The target is a nucleotidyltransferase domain from Oligella.

Target sequence: MKPSELLKQNYSKLLELFAKYPEIEKARVFGSVSRGEDTEDSDLDIMITYPVGTCLFTLGGLQNDIEELFPSIKIDLINERHYPDTATSLMNLIYERKH

Starting antibody Fv, with heavy (HC) and light (LC) chains each numbered sequentially: VH: EVQLVQSGAEVKKPGASVKVSCKASGYTFTDYSIYWVRQAPGQGLEWIGEIYPKNGETNFNEKFKSRATLTVDTSTSTAYLELSSLRSEDTAVYYCARGLLSGYWGQGTLVTVSS VL: DIQMTQSPSSLSASVGDRVTITCKASQNIFHNLAWFQQKPGKAPKGLIYSADNLLSGVPSRFSGSGSGTDFTLTISSLQPEDFATYYCQQTFSPPYTFGQGTKVEIK

In silico complex, binder last:
């Protein structure tokens, strides 16, 4: 099953995971999923916004939780401050924390 | 094209301070952290810290936290590393880099600390 | 701090050889590993991010693999311009530590 289909099936559960960790301010999907070009072998690329110095346990906990939700695909969680040169211009905002 | 251009080589005495500049161009300066790495002669790479120009937030390798200061000037798209209380073991090439995953690095600044 | 250990410290190989360099993290870093190339007198150059994603402009003979704690950089057919020192870096949590480097000598 493609990452885009798995994302659609599990969308509300994924948003609950982001909400669980107060440091996570925003999340965006990018890469092949955001362009509608993903295949069964594609990664799920997520850009997340969190403060400098967010601790290892928050980042590891979030990564573990998302990998449990999507056990069949590679999950790339990328800080927006450090995003790769290959990031596309198309990014789909999926989560924004309300204050 | 993305460029990071650093200030020239410095020679310092023990106990002095040094301030290295890193001028960025070819991208929106406030979108990415600038991080600093050093390399002593014949040695590997050591991460010093990062600064996020959008809000000035910093984080440091604990080894440097008491002696290192990171600042930015967003009007000139320039980042600065200041290292105080210099010792001979601080002799190294100091690099700035744009974000962890983007692969853009400055050319390096040699800082020599000698008595 | 997360420690990164590379193997081997150095190697010699001929043009056209398949070269493999390994990197081990002291704890789970998931896929958060980058690879860099550094030639003498030059700044490091990024090759790979997130264990297996090539950066723009990097030749396809470079590839990365691994997750968790064990990672590999492979050069499928070594070229003369690949003489350099290679570093891994964990990109999971600060301080973003590097491996000690692997020097690749041609011939």
């Amino acid at each position: 099953m493609k990452p885009s289909e798995l994302l659609k099936q599990n969308y509300s559960k994924l948003l609950e995971l982001f909400a669980k960790y107060p440091e996570i301010e925003k999340a965006r999907v990018f890469g092949s999923v955001s362009r509608g070009e993903d295949t069964e072998d594609s990664d799920l690329d997520i850009m997340i916004t969190y403060p400098v110095g967010t601790c290892l346990f928050t980042l590891g906990g979030l990564q573990n939780d998302i990998e449990e939700l999507f056990p069949s695909i590679k999950i790339d969680l990328i800080n927006e401050r450090h995003y790769p040169d290959t990031a596309t211009s198309l990014m789909n905002l999926i989560y924004e924390r309300k204050h | 094209e993305v460029q990071l251009v650093q200030s020239g080589a410095e020679v310092k005495k023990p106990g002095a301070s040094v301030k290295v500049s890193c001028k960025a161009s070819g991208y929106t300066f406030t979108d990415y952290s600038i991080y600093w790495v050093r390399q002593a002669p014949g040695q590997g790479l050591e991460w010093i810290g990062e600064i996020y120009p959008k809000n000035g937030e910093t984080n440091f390798n604990e080894k440097f936290k008491s002696r290192a200061t990171l600042t930015v000037d967003t009007s000139t798209s320039t980042a600065y590393l200041e290292l105080s209380s210099l010792r001979s073991e601080d002799t190294a090439v100091y690099y700035c880099a744009r974000g962890l995953l983007s692969g853009y690095w400055g050319q390096g600044t040699l800082v020599t600390v000698s008595s | 701090d997360i420690q990164m250990t590379q193997s081997p410290s150095s190697l010699s190989a001929s043009v056209g050889d398949r070269v493999t360099i390994t990197c081990k993290a002291s704890q789970n870093i998931f896929h958060n590993l980058a690879w860099f190339q550094q030639k003498p007198g030059k700044a490091p150059k990024g090759l790979i991010y997130s264990a297996d994603n090539l950066l723009s402009g990097v030749p396809s003979r470079f590839s990365g693999s691994g997750s968790g704690t064990d990672f590999t950089l492979t050069i499928s057919s070594l070229q003369p311009e690949d003489f350099a020192t290679y570093y891994c870096q964990q990109t999971f949590s600060p301080p973003y530590t590097f491996g000690q480097g692997t020097k690749v000598e041609i011939k």

All structures and binding outcomes here are computational estimates, and none has been measured.

## Step 1: HC 32 and LC 31

Does changing HC tyrosine 32 to valine and LC histidine 31 to aspartate reduce affinity? Yes, predicted affinity falls sharply, and no reliable complex emerges. In the parent sequence, Tyr32 only grazes target Arg81 and Tyr83, while His31 rests against target Lys74. Aspartate might seem a natural partner for lysine, but any such benefit fails to rescue this pair.

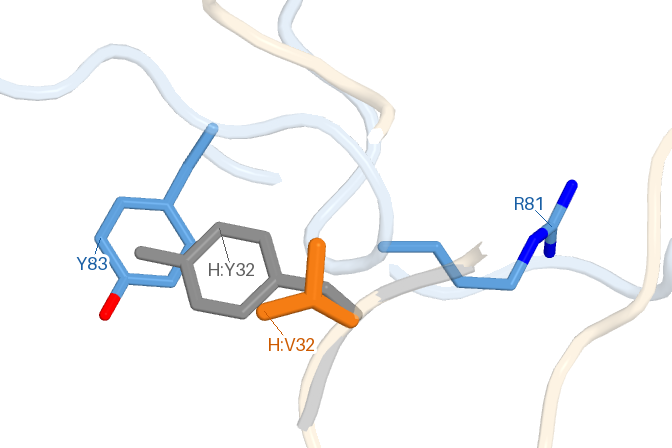
HC tyrosine 32 to valine, overlaid on the parent pose near target Arg81 and Tyr83, with the old side chain gray, the new orange and target residues blue. The close-ups each come from a single predicted structure, whose polar contacts are dashed; the text counts only contacts that most of the models share.

## Step 2: HC 102 and LC 49

Should we worry about HC serine 102 to glycine with LC tyrosine 49 to proline? Yes, binding is predicted to worsen greatly, with no dependable pose. Ser102 lies at the margin of target His82 and Asp85, while framework Tyr49 leans on target Pro84. Proline removes the aromatic ring and may distort the strand, and glycine may loosen the HC loop.

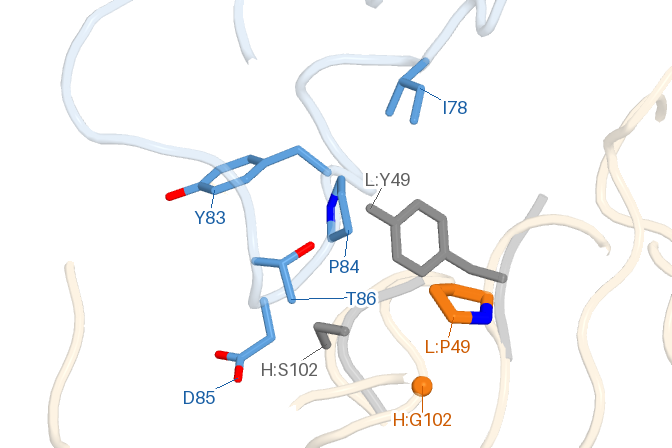
LC tyrosine 49 to proline and HC serine 102 to glycine, overlaid on the parent pose near target Ile78, Tyr83, Pro84 and Asp85.

## Step 3: HC 100 and 101

Is HC leucine 100 to glutamate with HC leucine 101 to valine favourable or unfavourable? Strongly unfavourable, in a prediction that finds no convincing complex. Both leucines contact target His82, and Leu101 also forms a backbone hydrogen bond with it and reaches target Ile78 and Pro84. A charge and a shorter side chain probably suit this largely nonpolar patch poorly.

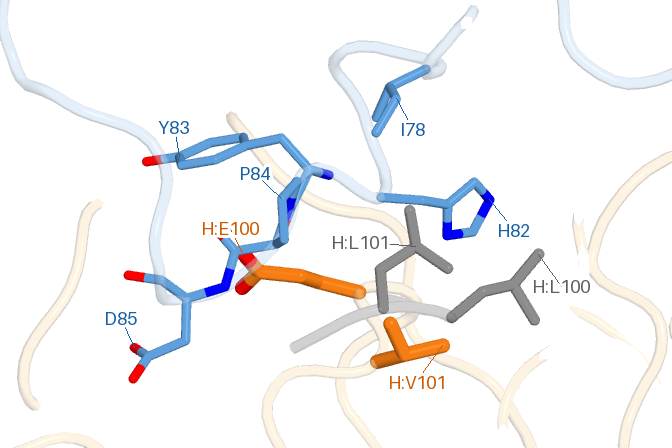
HC leucine 100 to glutamate and leucine 101 to valine, overlaid on the parent pose near target Ile78, His82 and Pro84.

## Step 4: HC 104 and LC 31

Are HC tyrosine 104 to arginine and LC histidine 31 to leucine tolerated? No, much predicted affinity is lost and the pose becomes uncertain. Tyr104 only brushes target Asp85. His31 lies against target Lys74, and both variants that replace it fare badly. Its polar ring may matter, though neither step isolates it.

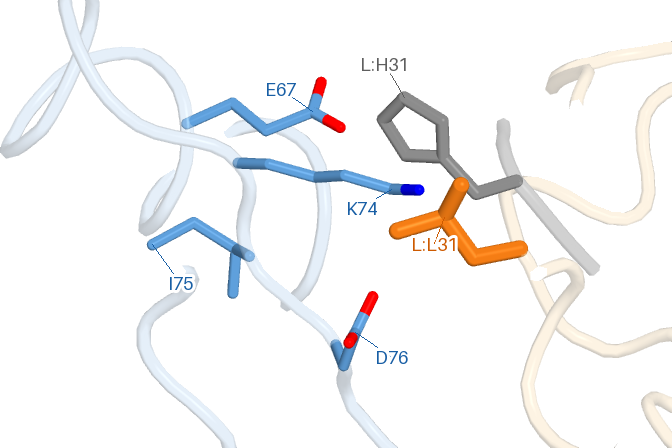
LC histidine 31 to leucine near target Glu67, Lys74 and Asp76.

## Step 5: LC 27 and 30

Does changing LC glutamine 27 to methionine and LC phenylalanine 30 to valine weaken binding? Yes, modelled binding weakens drastically, leaving no trustworthy pose. Gln27 hardly meets target Leu56, but Phe30 lies along a target helix, covering Gly60, Gln63, Asn64 and Glu67. Valine is probably too small to span that surface.

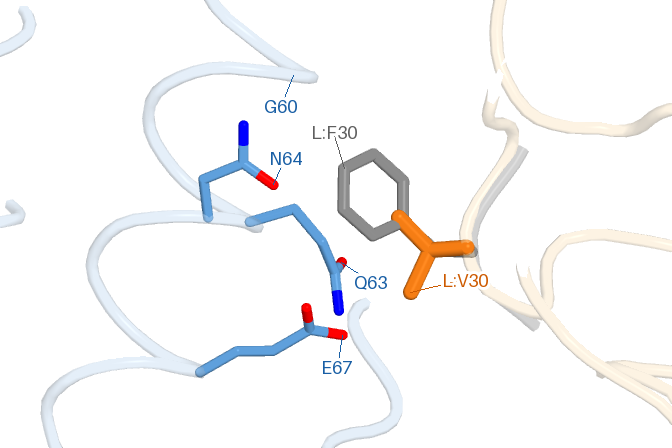
LC phenylalanine 30 to valine near target Gly60, Gln63, Asn64 and Glu67.

## Step 6: HC 99 and LC 49

Might HC glycine 99 to tyrosine with LC tyrosine 49 to threonine wreck binding? Yes, a severe loss is predicted, without a credible complex. Gly99 sits at the edge of target Arg81 and His82, where a bulky ring may not fit. Threonine also removes the ring that Tyr49 lays on target Pro84. Either could be responsible.

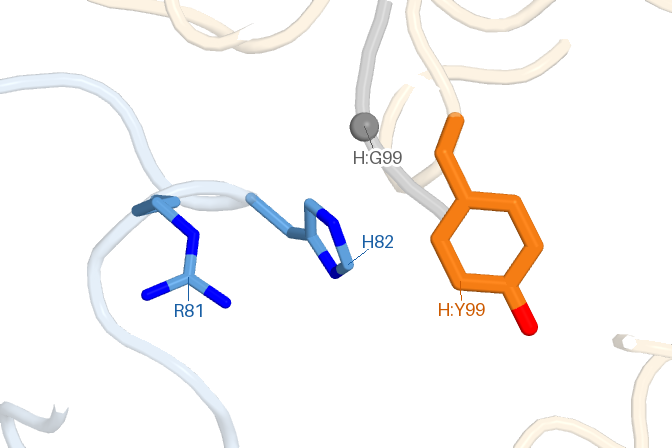
HC glycine 99 to tyrosine near target Arg81 and His82.

## Step 7: HC 58 and LC 93

Does HC threonine 58 to serine with LC serine 93 to glycine help or hurt? It is predicted to help, and both replacements enter the parent sequence. HC 58 skims target Val52 before and after, while LC 93 goes from resting on target Leu56 to scarcely reaching it. These contacts do not explain the gain.

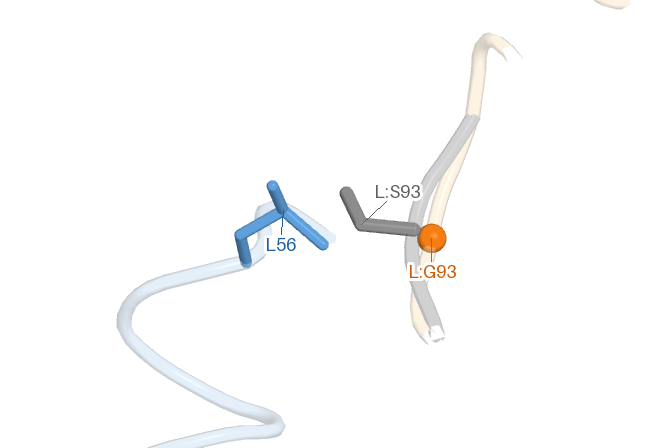
LC serine 93 to glycine beside target Leu56.

## Step 8: LC 49 and 92

Can LC tyrosine 49 to phenylalanine and LC phenylalanine 92 to tryptophan be made without losing affinity? No, computed affinity drops. Phe49 keeps the contacts with target Ile78 and Pro84, and Trp92 keeps those with target Leu56, Leu59 and Gly60. However, LC Phe30 loses touch with Gly60. The larger tryptophan may crowd it, although the missing hydroxyl at LC 49 could also matter.

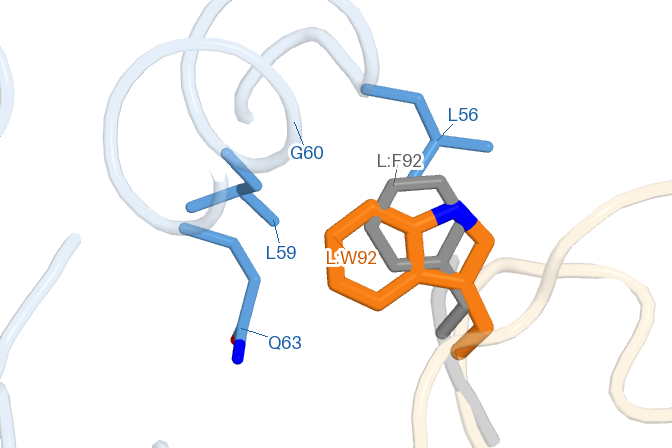
LC phenylalanine 92 to tryptophan near target Leu56, Leu59, Gly60 and Gln63.

## Step 9: HC 33 and LC 30

Does changing HC serine 33 to alanine and LC phenylalanine 30 to glycine lower affinity? Yes, predicted affinity falls steeply, and no pose is reliable. Ser33 hydrogen-bonds to target Arg81 through both backbone and side chain, and alanine lacks the hydroxyl. Glycine removes the ring covering the target helix, echoing step 5.

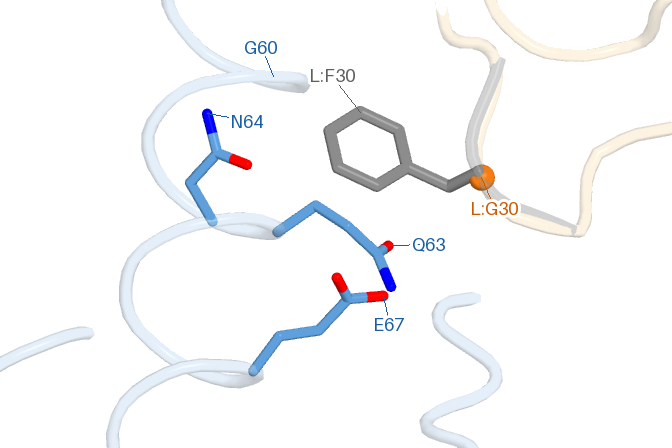
LC phenylalanine 30 to glycine, overlaid on the parent pose near target Gly60, Gln63, Asn64 and Glu67.

## Step 10: HC 58 and 98

Are HC serine 58 to arginine and HC arginine 98 to threonine cause for concern? Yes, binding is expected to be far weaker, with no settled pose. Ser58 is peripheral to target Val52, whereas Arg98 hydrogen-bonds to the backbone of target Pro84. Threonine is probably too short to reach that far.

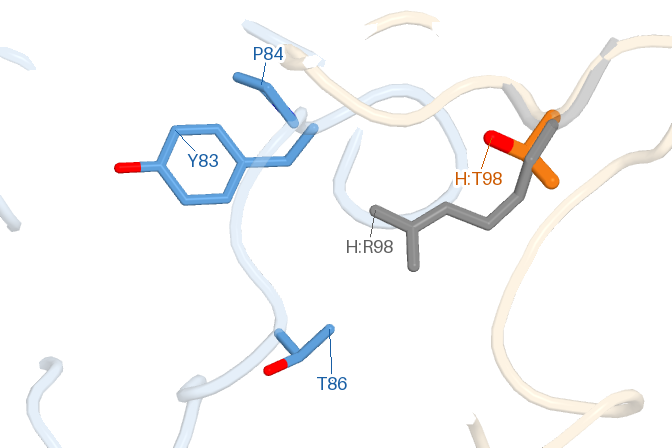
HC arginine 98 to threonine, overlaid on the parent pose near target Tyr83, Pro84 and Thr86.

## Step 11: HC 32 and LC 94

Is HC tyrosine 32 to serine with LC proline 94 to glutamate favourable or unfavourable? Favourable, by prediction, and both are carried forward. Ser32 keeps only glancing contact with target Arg81 and Tyr83. Pro94 has no steady partner, but Glu94 hydrogen-bonds to the backbone of target Gly53, plausibly securing that loop. HC Asn59 also settles against Gly53 and LC Tyr96 against target His82, while LC Tyr49 leaves target Ile78.

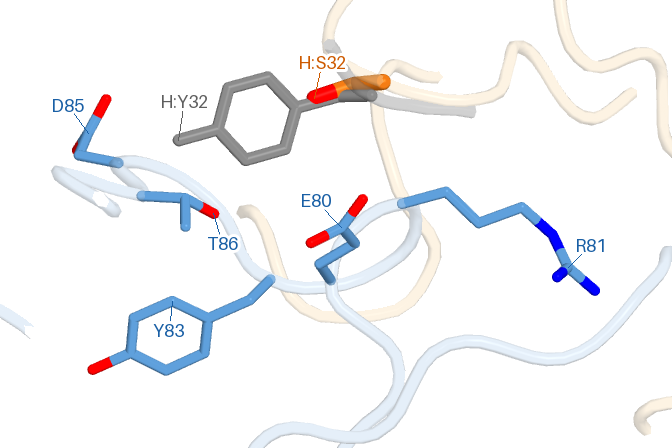
HC tyrosine 32 to serine near target Glu80, Arg81, Tyr83 and Asp85.

## Step 12: HC 98 and LC 94

Are HC arginine 98 to methionine and LC glutamate 94 to leucine tolerated? No, the predicted loss is large. Met98 still touches target Pro84 but gives up the backbone hydrogen bond, and Leu94 loses the one to target Gly53. HC Glu57 also loses its bond to the target Val52 backbone. Nonpolar side chains cannot supply these polar links, which likely explains the decline.

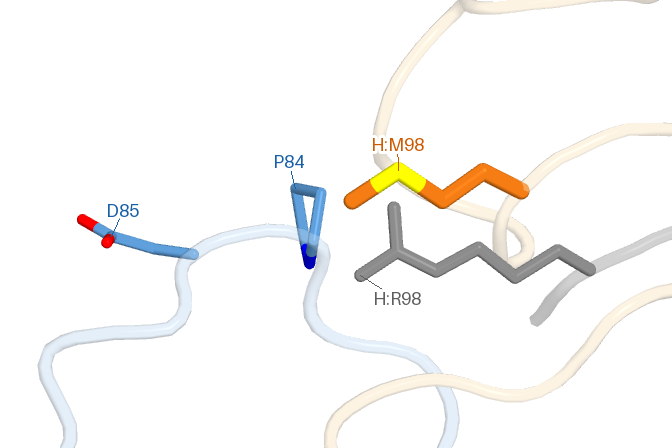
HC arginine 98 to methionine near target Pro84 and Asp85.

## Step 13: LC 92 and 96

Does changing LC phenylalanine 92 to tyrosine and LC tyrosine 96 to isoleucine reduce affinity? Yes, modelled affinity decreases. Tyr92 keeps its packing and adds hydrogen bonds to the backbone of target Leu56 and Gly60, but Ile96 no longer reaches target His82. HC Tyr35 bonds to His82 in place of HC Glu50, and LC Glu94 releases target Gly53. The new bonds apparently fail to offset the losses.

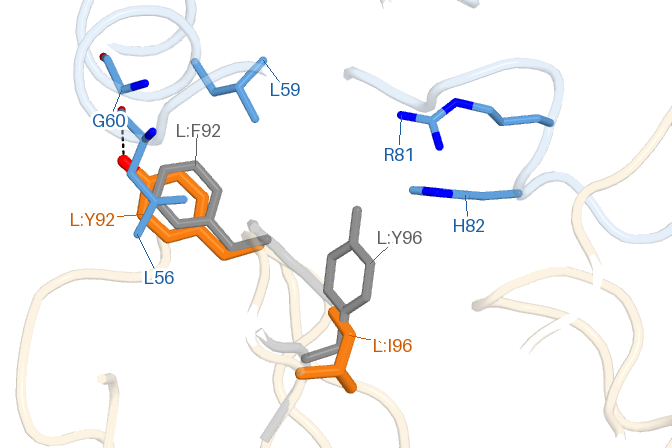
LC phenylalanine 92 to tyrosine and tyrosine 96 to isoleucine near target Leu56, Leu59, Gly60 and His82.

## Step 14: HC 32 and 103

Should we worry about HC serine 32 to tyrosine with HC glycine 103 to lysine? No, predicted binding is about the same, and the parent sequence stays. Tyr32 rests on target Tyr83, and Lys103 only grazes target Asp85, while HC Leu101 loses its backbone bond to target His82. Restoring tyrosine without evident cost hints that LC Glu94 matters more in step 11, though Lys103 clouds the comparison.

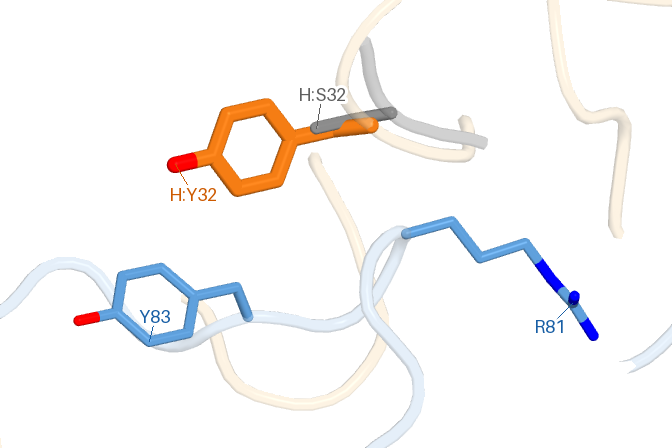
HC serine 32 to tyrosine near target Arg81 and Tyr83.

## Step 15: HC 100 and LC 92

Does HC leucine 100 to phenylalanine with LC phenylalanine 92 to isoleucine help or hurt? Neither, as the prediction looks neutral, and the pair is not kept. Phe100 stays against target His82, although the backbone bonds from HC 100 and 101 disappear. Ile92 holds target Leu56 but loses Leu59 and Gly60. New packing of HC Tyr35 on His82 may partly compensate.

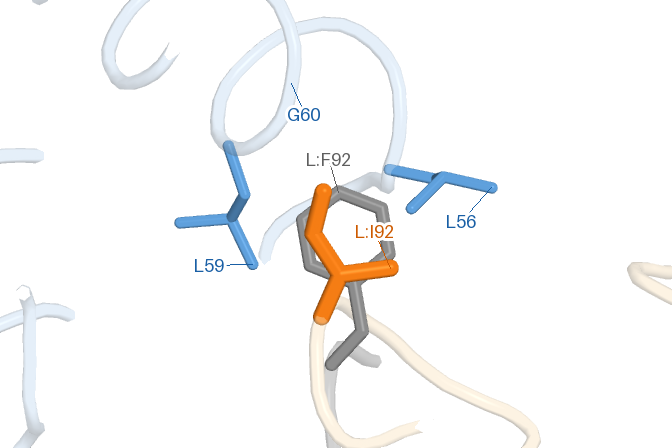
LC phenylalanine 92 to isoleucine near target Leu56, Leu59 and Gly60.

## Step 16: LC 30 and 92

Are LC phenylalanine 30 to tyrosine and LC phenylalanine 92 to leucine tolerated? Yes, predicted affinity even improves, and both join the parent sequence. Tyr30 still covers target Gln63, Asn64 and Glu67, and now hydrogen-bonds to the Gly60 backbone. Leu92 retains target Leu56, Leu59 and Gly60 with less bulk, and LC Asn32 gains a bond to target Gln63. The smaller leucine may make room for the added hydroxyl.

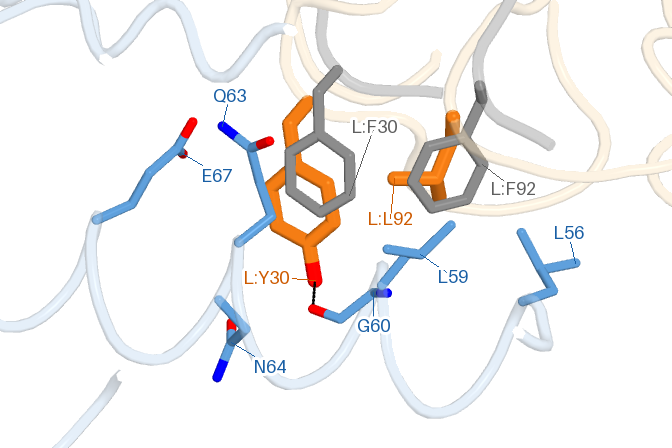
LC phenylalanine 30 to tyrosine and phenylalanine 92 to leucine along target Leu56, Leu59, Gly60, Gln63, Asn64 and Glu67.

## Step 17: HC 31 and LC 50

Does changing HC aspartate 31 to glutamate and LC serine 50 to glutamate weaken binding? No, computed affinity seems steady, and the parent sequence is retained. HC 31 remains marginal to target Glu80 and Arg81. LC Glu50 preserves the backbone hydrogen bond to target Lys74 and adds packing on target Asp76 and Ile78. Repulsion from the negatively charged Asp76 may cancel that benefit.

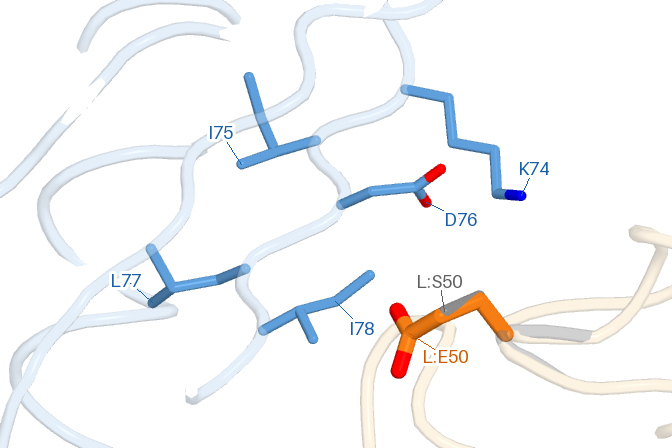
LC serine 50 to glutamate near target Lys74, Asp76 and Ile78.

## Step 18: HC 102 and LC 92

Might HC serine 102 to phenylalanine with LC leucine 92 to isoleucine harm binding? Yes, binding is predicted to worsen. Phe102 gains contact with target Tyr83 and Pro84, but HC Leu101 stops packing against target His82. Ile92 again reaches only target Leu56. Since isoleucine also appears in neutral step 15, it cannot simply be blamed, and the disturbed HC loop may contribute.

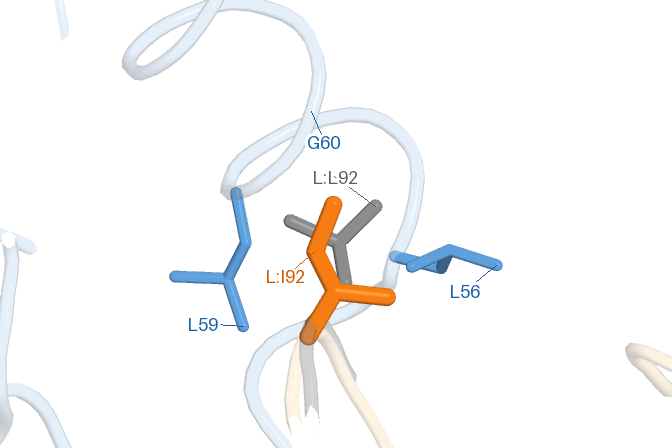
LC leucine 92 to isoleucine near target Leu56, Leu59 and Gly60.

## The final design

The best design comes from step 16 and is predicted, with a confident pose, to bind far better than the start. It carries HC Ser32 and Ser58 with LC Tyr30, Leu92, Gly93 and Glu94.

Final sequence: VH: EVQLVQSGAEVKKPGASVKVSCKASGYTFTDSSIYWVRQAPGQGLEWIGEIYPKNGESNFNEKFKSRATLTVDTSTSTAYLELSSLRSEDTAVYYCARGLLSGYWGQGTLVTVSS VL: DIQMTQSPSSLSASVGDRVTITCKASQNIYHNLAWFQQKPGKAPKGLIYSADNLLSGVPSRFSGSGSGTDFTLTISSLQPEDFATYYCQQTLGEPYTFGQGTKVEIK

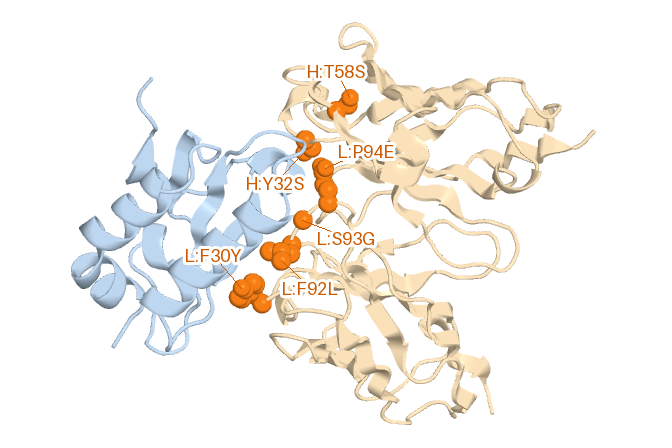
The final complex, with the target pale blue, the binder pale orange and side chains that differ from the start as orange spheres.

## What this target wants

Because every replacement is paired, individual preferences are inferences. Along the target helix from Leu56 to Glu67, the predictions favor an aromatic ring at LC 30, best as tyrosine, beside a medium-sized nonpolar residue at LC 92, best as leucine.

Around target Arg81 to Pro84, they favor keeping the hydroxyl of HC Ser33, the ring of HC Tyr52 and the salt bridge from HC Glu50, all meeting Arg81. HC 100 and 101 suit sizeable nonpolar side chains against His82, HC Arg98 bonds to the Pro84 backbone, and LC Tyr49 covers Ile78 and Tyr83.

At the edges, the favored design uses HC Glu57 and LC Glu94 to bond to the backbone of target Val52 and Gly53. LC His31 and Asp52 meet target Lys74, and LC Asn53 bonds to target Asp76.

The predictions argue against shrinking LC 30, removing the rings at LC 31, 49 or 96, putting a charge at HC 100, adding bulk at HC 99 or 102, and trading backbone-binding polar side chains for nonpolar ones.